# Designing a minibinder for a PD(D/E)XK endonuclease domain

The target is a PD(D/E)XK endonuclease domain-containing protein from Alphaproteobacteria.

Target sequence: MLTKLSSLQSGTLGELLAVARLNSLGHAAYISPEGAPGHDVIVVVAGRSLSIEVKTRQFLNRASEITRWPVDMKTKGDADFFLFIELDLRSLAPTFYLLTNAQARETYKNHVGGGSCIPPQVRQRVAPNDFSALNA

The starting design is a three-helix, 94-residue minibinder: MSADEAWEEFLEEAELIVEALRNNPNRPLFVVAIARRAQDVQRRVIRRRFRRYGRSSRRSRSSRRRFFRRFDRRSDFADRRVDRLERQVERRAR

The two are predicted to dock like this:
Amino acid sequence: MLTKLSSLQSGTLGELLAVARLNSLGHAAYISPEGAPGHDVIVVVAGRSLSIEVKTRQFLNRASEITRWPVDMKTKGDADFFLFIELDLRSLAPTFYLLTNAQARETYKNHVGGGSCIPPQVRQRVAPNDFSALNA
Amino acid sequence: MSADEAWEEFLEEAELIVEALRNNPNRPLFVVAIARRAQDVQRRVIRRRFRRYGRSSRRSRSSRRRFFRRFDRRSDFADRRVDRLERQVERRAR
């Protein structure tokens, strides 16, 4: 039976998968320098550098095992986009959900101990693996 | 429209890596292998852009070298992330 990855392992893999996918779709994207302030990924769209905050969660059997994408809106709430990743641990294949800042805030619920974006609400607002919001 | 060929090749390679390591007790090692393959996608795609950049314009040799240096810097950031992940996996295996 597969063992879950640490948050560092899944987070790092998610960021690398995001950059790989964005570049394969023709977007100029790169991982921010380690230790730099700001967000995890930068994408250049129409000559502008836009920020993407990447949050990765994993599942062993069903995507419904993912009940939250924790998001610190105090420190990360100014990202241009949020990219939520579902990692299927059986294949390490990602499913991407790209939301604008406004869309992410519509899925956000503040709780004691920190807030999160709610997966059913995320899935209702955007199609999986749809990056067309970058062209709007 | 079909996904980029490099991404589809990555997905196929990832399946093979996961299957080959299915019974490996140090399962985080396939995470490192997958991460390196994902970085290879980025390199292949950017190199195709570099070839198109040089072929489709009257660009000088120095202009091409500047473009390639930016590519190297972006790759270095990702490579360092993968290297740090690998060291962490190796420490936990001890």

The site spans the target's helix from Leu8 to Leu25, neighboring loops, and strand residues including Tyr30, Ile31, Leu92 and Phe96. All structures and binding effects here come from computation, not experiment. Each step makes substitutions in the reference, the best binder so far.

## Step 1

Problem: Binder Arg49, in helix 2, hydrogen-bonds to target Asn23 and the His27 backbone. What does Arg49Met do?

Solution: It is predicted to impair binding, and the complex cannot be modelled reliably. Methionine cannot replace those hydrogen bonds, which may explain the loss.

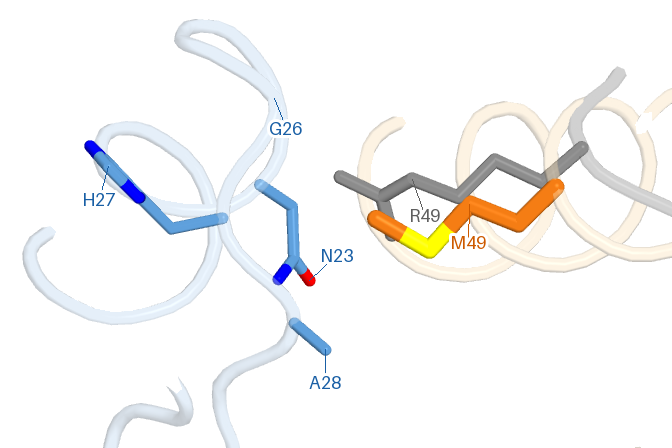
Arg49Met beside target Asn23 and His27, with the old side chain gray, the new one orange and target residues blue. In every panel, a dashed line is a polar contact in that particular model; the text counts only contacts that most of the models share.

## Step 2

Problem: Binder Ile34 rests against target Leu13 and Leu92, Gln39 grazes Leu16, Arg49 bonds to Asn23 and His27, and Arg84 pairs with Glu34. What follows from Ile34Tyr, Gln39Phe, Arg49His and Arg84Met?

Solution: The variant is predicted to bind much more weakly, with no dependable placement. Aromatic crowding or the lost salt bridge could contribute.

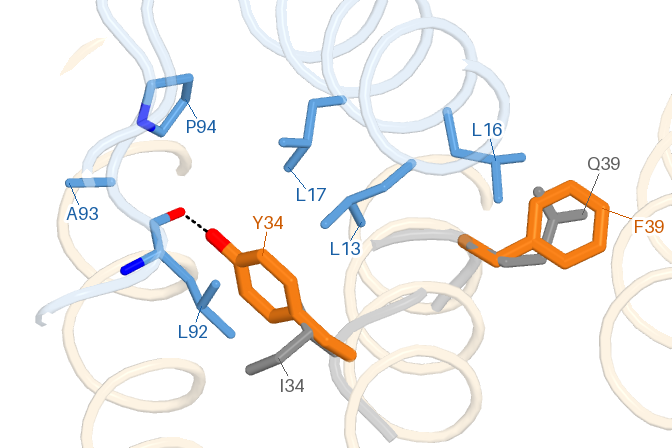
Ile34Tyr and Gln39Phe with target Leu13, Leu16 and Leu92.

## Step 3

Problem: Binder Phe10 contacts target Leu17, Arg27 contacts Leu2, Val31 meets Leu5 and Leu13, and Phe77 meets Pro33. How do Phe10Leu, Arg27Tyr, Val31Pro and Phe77Leu fare?

Solution: They are predicted to impair binding greatly, leaving the arrangement uncertain. Proline may distort helix 2, though its effect is not isolated.

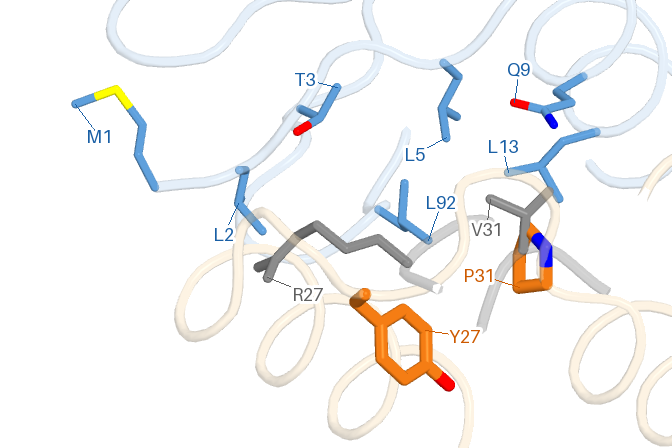
Val31Pro and Arg27Tyr with target Leu2, Leu5 and Leu13.

## Step 4

Problem: In helix 3, binder Arg81 forms a salt bridge with target Glu15, touches Ile31 and bonds to the Ser32 backbone. What about Arg81Tyr?

Solution: Weaker binding is predicted, and no trustworthy complex emerges. Glu15 probably favors a positive partner, which tyrosine is not.

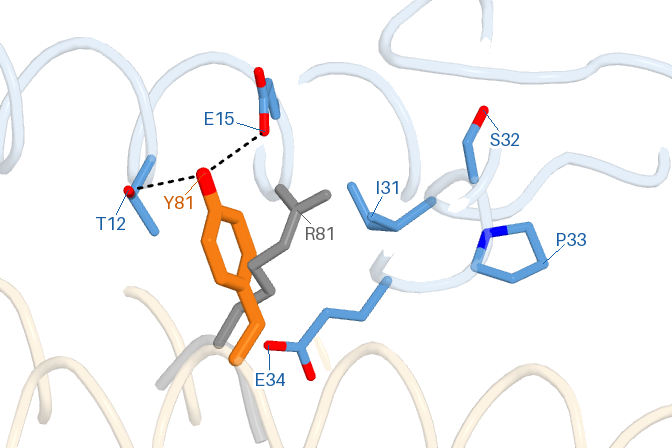
Arg81Tyr with target Glu15, Ile31 and Ser32.

## Step 5

Problem: Binder Ala35 brushes target Leu13 and Leu16, Arg49 bonds to Asn23 and His27, Arg74 lies against Tyr30, and Arg84 pairs with Glu34. What do Ala35Arg, Arg49Leu, Arg74Lys and Arg84Gly do?

Solution: Predicted binding falls sharply, and the binder cannot be placed reliably. A long, charged residue facing leucines is one plausible cause; glycine loosening helix 3 is another.

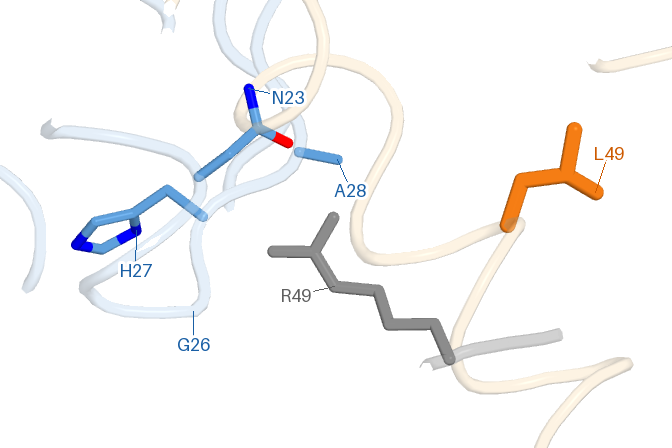
Arg49Leu with target Asn23, Gly26 and His27.

## Step 6

Problem: Binder Phe30 contacts target Leu92, Phe77 contacts Pro33, Arg81 pairs with Glu15, and Gln88 grazes Leu8. What comes of Phe30Ala, Phe77Arg, Arg81Lys and Gln88Asn?

Solution: This design is predicted to bind much more tightly and becomes the reference. Arg77 hydrogen-bonds to the target's Ile31 backbone, Lys81 keeps the Glu15 salt bridge, and Asn88 lies against Leu8 and bonds to Gln9. Ala30 only skims Leu92. The added polar contacts may help, but the credit is shared.

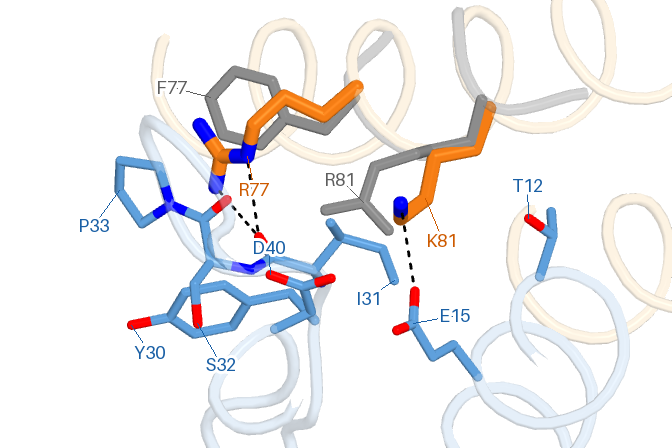
Arg81Lys and Phe77Arg with target Glu15, Ile31 and Pro33.

## Step 7

Problem: Binder Ala3 touches target Ser24; Trp7 nestles among Ala20, Arg21, Pro94 and Phe96; Gln42 meets Val19; and Leu85 meets Gln9 and Thr12. How do Ala3His, Trp7Glu, Gln42Tyr and Leu85Pro fare?

Solution: Together they are predicted to impair binding severely, with no reliable structure. Glutamate suits the largely nonpolar tryptophan site poorly, and proline may disrupt helix 3.

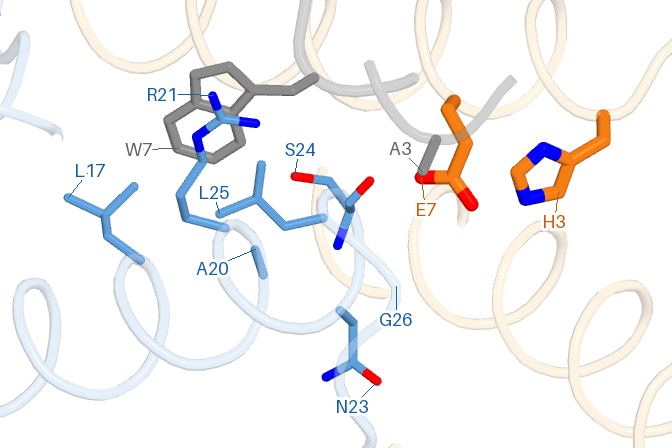
Trp7Glu and Ala3His with target Ala20, Arg21 and Ser24.

## Step 8

Problem: Binder Ala35 lightly touches target Leu13 and Leu16, while Arg49 now bonds to Asn23 and the Gly26 backbone and rests on Ala28. What about Ala35Val with Arg49Leu?

Solution: The pair is predicted to bind far more weakly, and its placement is uncertain. Branched valine may crowd the leucines, or the lost hydrogen bonds may matter.

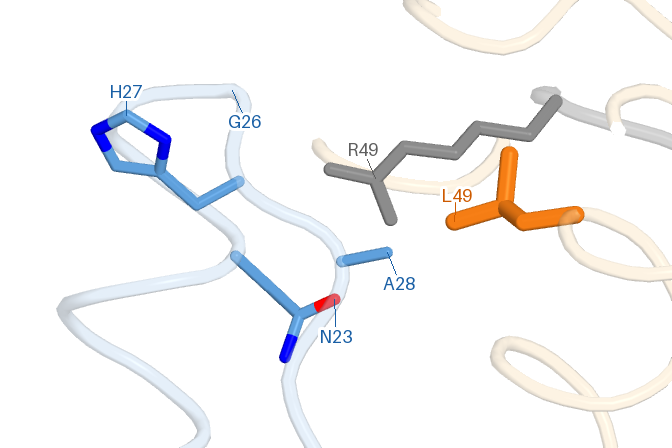
Arg49Leu with target Asn23, Gly26 and Ala28.

## Step 9

Problem: With binder Arg49 contacting target Asn23, Gly26 and Ala28, what does Arg49Met do in this reference?

Solution: It is predicted to impair binding greatly. Met49 retains only the Ala28 contact, and binder Arg77 loses its bond to target Ile31, although Arg74 gains one to Tyr30. Hydrogen bonding at position 49 appears useful in this setting.

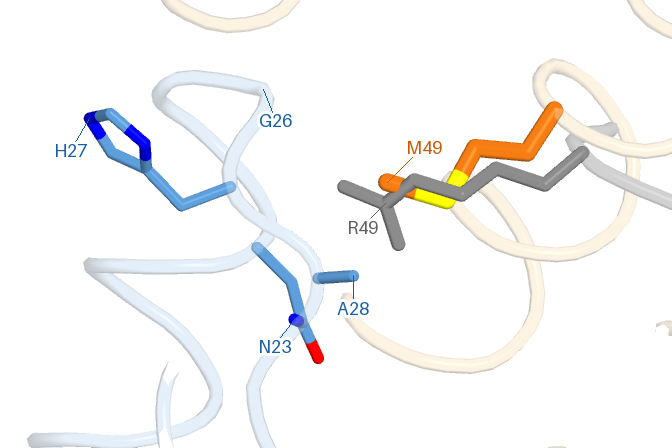
Arg49Met with target Asn23, Gly26 and Ala28.

## Step 10

Problem: Binder Ala3, early in helix 1, touches target Ser24. What does Ala3Val do?

Solution: It is predicted to improve binding and is carried forward. Val3 reaches target Leu25 as well as Ser24, and binder Val41 gains contact with Ala20. The larger side chain probably covers more nonpolar surface.

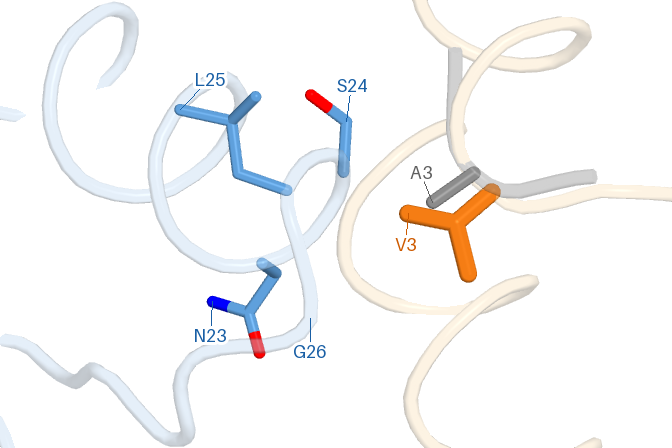
Ala3Val with target Ser24 and Leu25.

## Step 11

Problem: Binder Trp7 sits against target Ala20, Arg21, Pro94 and Phe96. What happens with Trp7Gly?

Solution: Much weaker binding is predicted, without a dependable complex. This lone substitution points to tryptophan as an anchor, although glycine may also destabilize helix 1.

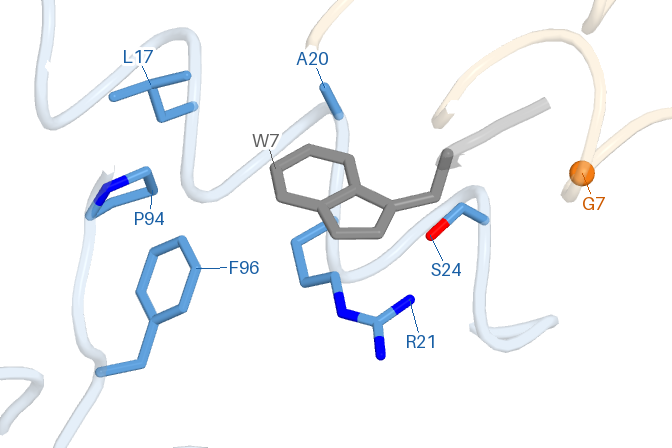
Trp7Gly with target Ala20, Arg21, Pro94 and Phe96.

## Step 12

Problem: Binder Ala14 has no lasting target contact; Arg27 touches target Leu5, Leu89 and Leu92; Ile46 grazes Asn23; and Lys81 meets Glu15 and Ile31. What do Ala14Leu, Arg27Gln, Ile46Ser and Lys81Arg do?

Solution: Predicted binding is about the same, so the reference stays. Leu14 reaches target Leu92, Gln27 bonds to Thr3, Ser46 bonds to Asn23, and Arg81 pairs with Glu15. Binder Pro25 and Pro28 lose their contacts with Thr3, so gains and losses may cancel.

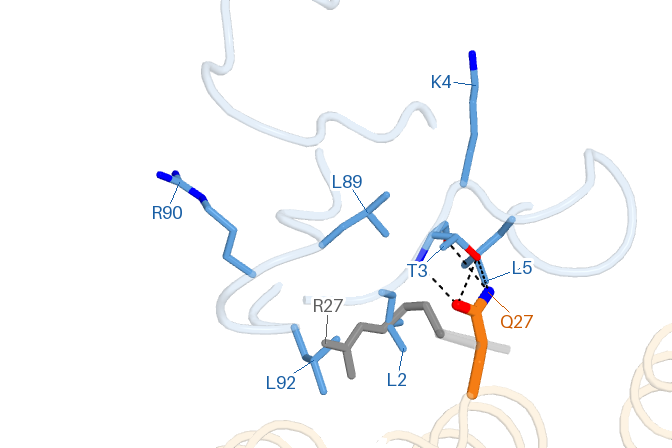
Arg27Gln with target Leu2, Thr3 and Leu89.

## Step 13

Problem: Early in helix 2, binder Pro28 contacts target Thr3, Leu5 and Gln9, and Val31 contacts Leu5, Leu13 and Leu92. How do Pro28Gly and Val31Ala fare?

Solution: The variant is predicted to bind more tightly and becomes the reference. Both new residues make only light contact, but binder Arg27 gains target Leu2 and the Arg90 backbone, and Arg74 bonds to Tyr30. Less bulk may let the binder settle more favorably.

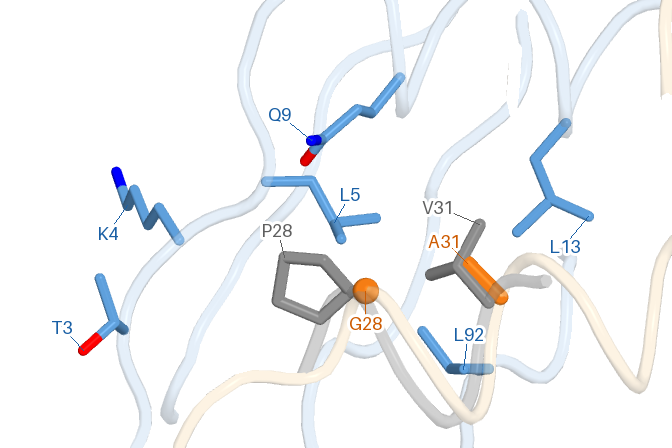
Val31Ala and Pro28Gly with target Leu5, Leu13 and Leu92.

## Step 14

Problem: Binder Ala31, Ala35 and Ala38 skim a target surface including Leu13 and Leu16, and Val41 rests on Ala20. What follows from Ala31Lys, Ala35Glu, Ala38Leu and Val41Ala?

Solution: A large loss of binding is predicted, with no reliable arrangement. Added charge and bulk probably suit this leucine-rich face poorly.

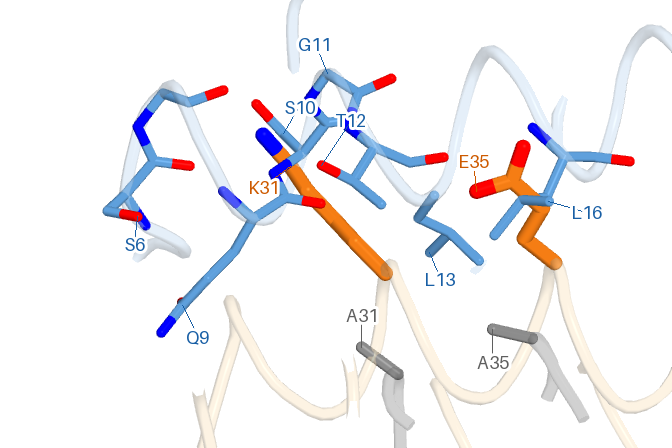
Ala31Lys and Ala35Glu with target Leu13 and Leu16.

## Step 15

Problem: Binder Ile34 contacts target Leu92, Arg49 bonds to the Gly26 backbone, Arg84 pairs with Glu34, and Arg92 touches Ser6. What about Ile34Val, Arg49Leu, Arg84Lys and Arg92Glu?

Solution: Binding is predicted to change little, and none is kept. Val34 grazes the target's leucines, Leu49 rests on Gly26, Lys84 preserves the salt bridge, and Glu92 bonds to Gln9. Arg49 is thus replaceable here, perhaps because it has fewer contacts to lose or other substitutions compensate.

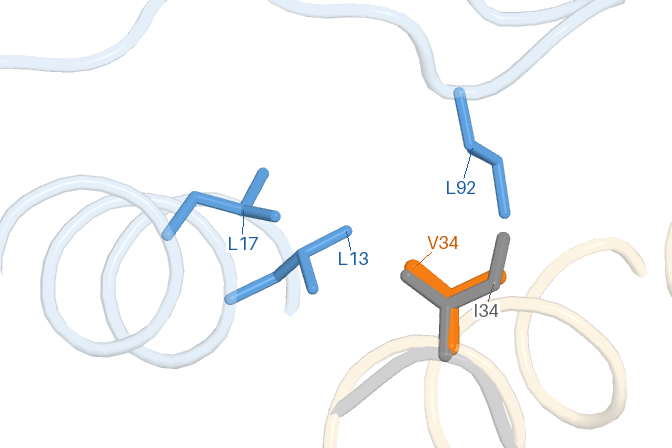
Ile34Val with target Leu13, Leu17 and Leu92.

## Step 16

Problem: Binder Arg74 lies against target Tyr30 and hydrogen-bonds to it. What does Arg74Lys do?

Solution: Predicted binding is essentially unchanged, and arginine stays. Lys74 keeps the packing without the hydrogen bond, suggesting that the bond adds little.

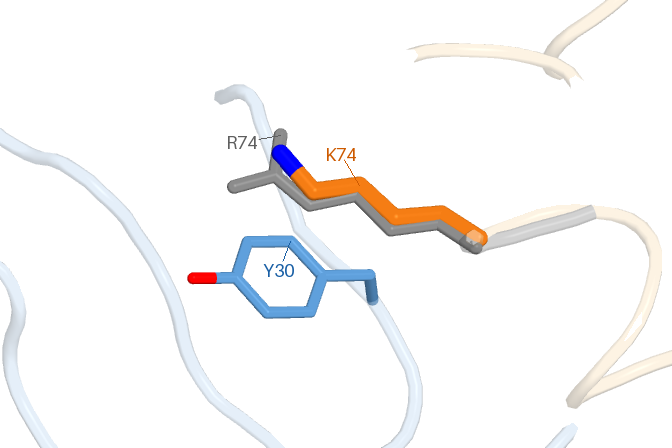
Arg74Lys with target Tyr30.

## Step 17

Problem: Binder Gly28 brushes target Leu5, and Asp40 has no lasting target contact. How do Gly28Ala and Asp40Arg fare?

Solution: The variant is predicted to bind about as well and is not adopted. Ala28 grazes target Leu5 and Gln9, while Arg40 stays clear of the target. Binder Arg49 regains bonds to Asn23 and His27 as Arg27 loses Leu5, possibly an even trade.

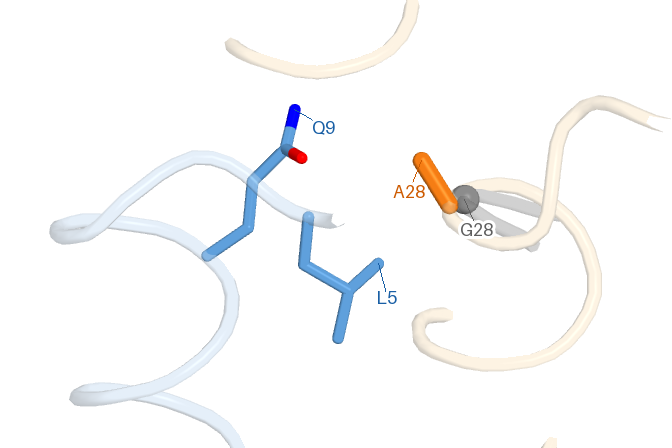
Gly28Ala with target Leu5 and Gln9.

## Step 18

Problem: Binder Trp7 contacts target Ala20, Arg21, Pro94 and Phe96, and Arg74 bonds to Tyr30. What do Trp7Phe and Arg74Met do?

Solution: They are predicted to impair binding and are dropped. Phe7 touches target Ala20, Arg21 and Ser24 but misses Pro94 and Phe96, while Met74 still lies against Tyr30. Since lysine loses the Tyr30 bond harmlessly, the smaller ring is the likelier cause, though unproven.

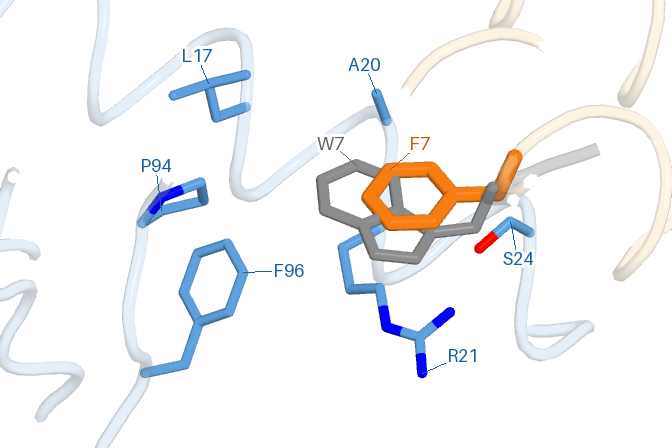
Trp7Phe with target Ala20, Arg21, Pro94 and Phe96.

## What this target wants

The best design comes from step 13 and carries Ala3Val, Pro28Gly, Phe30Ala, Val31Ala, Phe77Arg, Arg81Lys and Gln88Asn. It is predicted to bind much more tightly than the start, with a confidently modelled interface.

Final sequence: MSVDEAWEEFLEEAELIVEALRNNPNRGLAAVAIARRAQDVQRRVIRRRFRRYGRSSRRSRSSRRRFFRRFDRRSDRADRKVDRLERNVERRAR

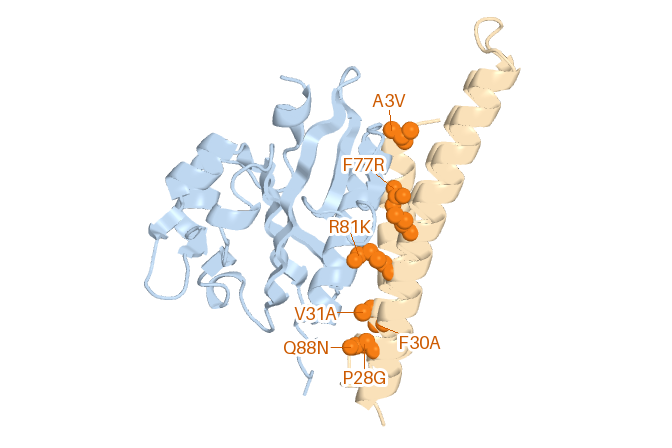
The final complex, with the target pale blue, the binder pale orange and side chains that differ from the start as orange spheres.

In helix 1, the predictions favor tryptophan at binder position 7, reaching target Pro94 and Phe96, and valine at 3 against Leu25.

In helix 2, they favor small residues at 28, 30, 31 and 35 and an aliphatic one at 34, facing the target's leucines, although this evidence comes from combined substitutions. Binder Arg27 contacts the target's Leu89 and Arg90 backbone. Arginine is the safer choice at 49, though its value depends on context.

In helix 3, they favor lysine or arginine at 81 for target Glu15 and at 84 for Glu34, and accept either at 74 against Tyr30. Binder Arg77 and Asn88 supply hydrogen bonds to target Ile31 and Gln9.

The predictions argue against shrinking binder Trp7, removing the charge at 81, placing proline within helices, and pushing bulky or charged side chains toward target Leu13 and Leu16.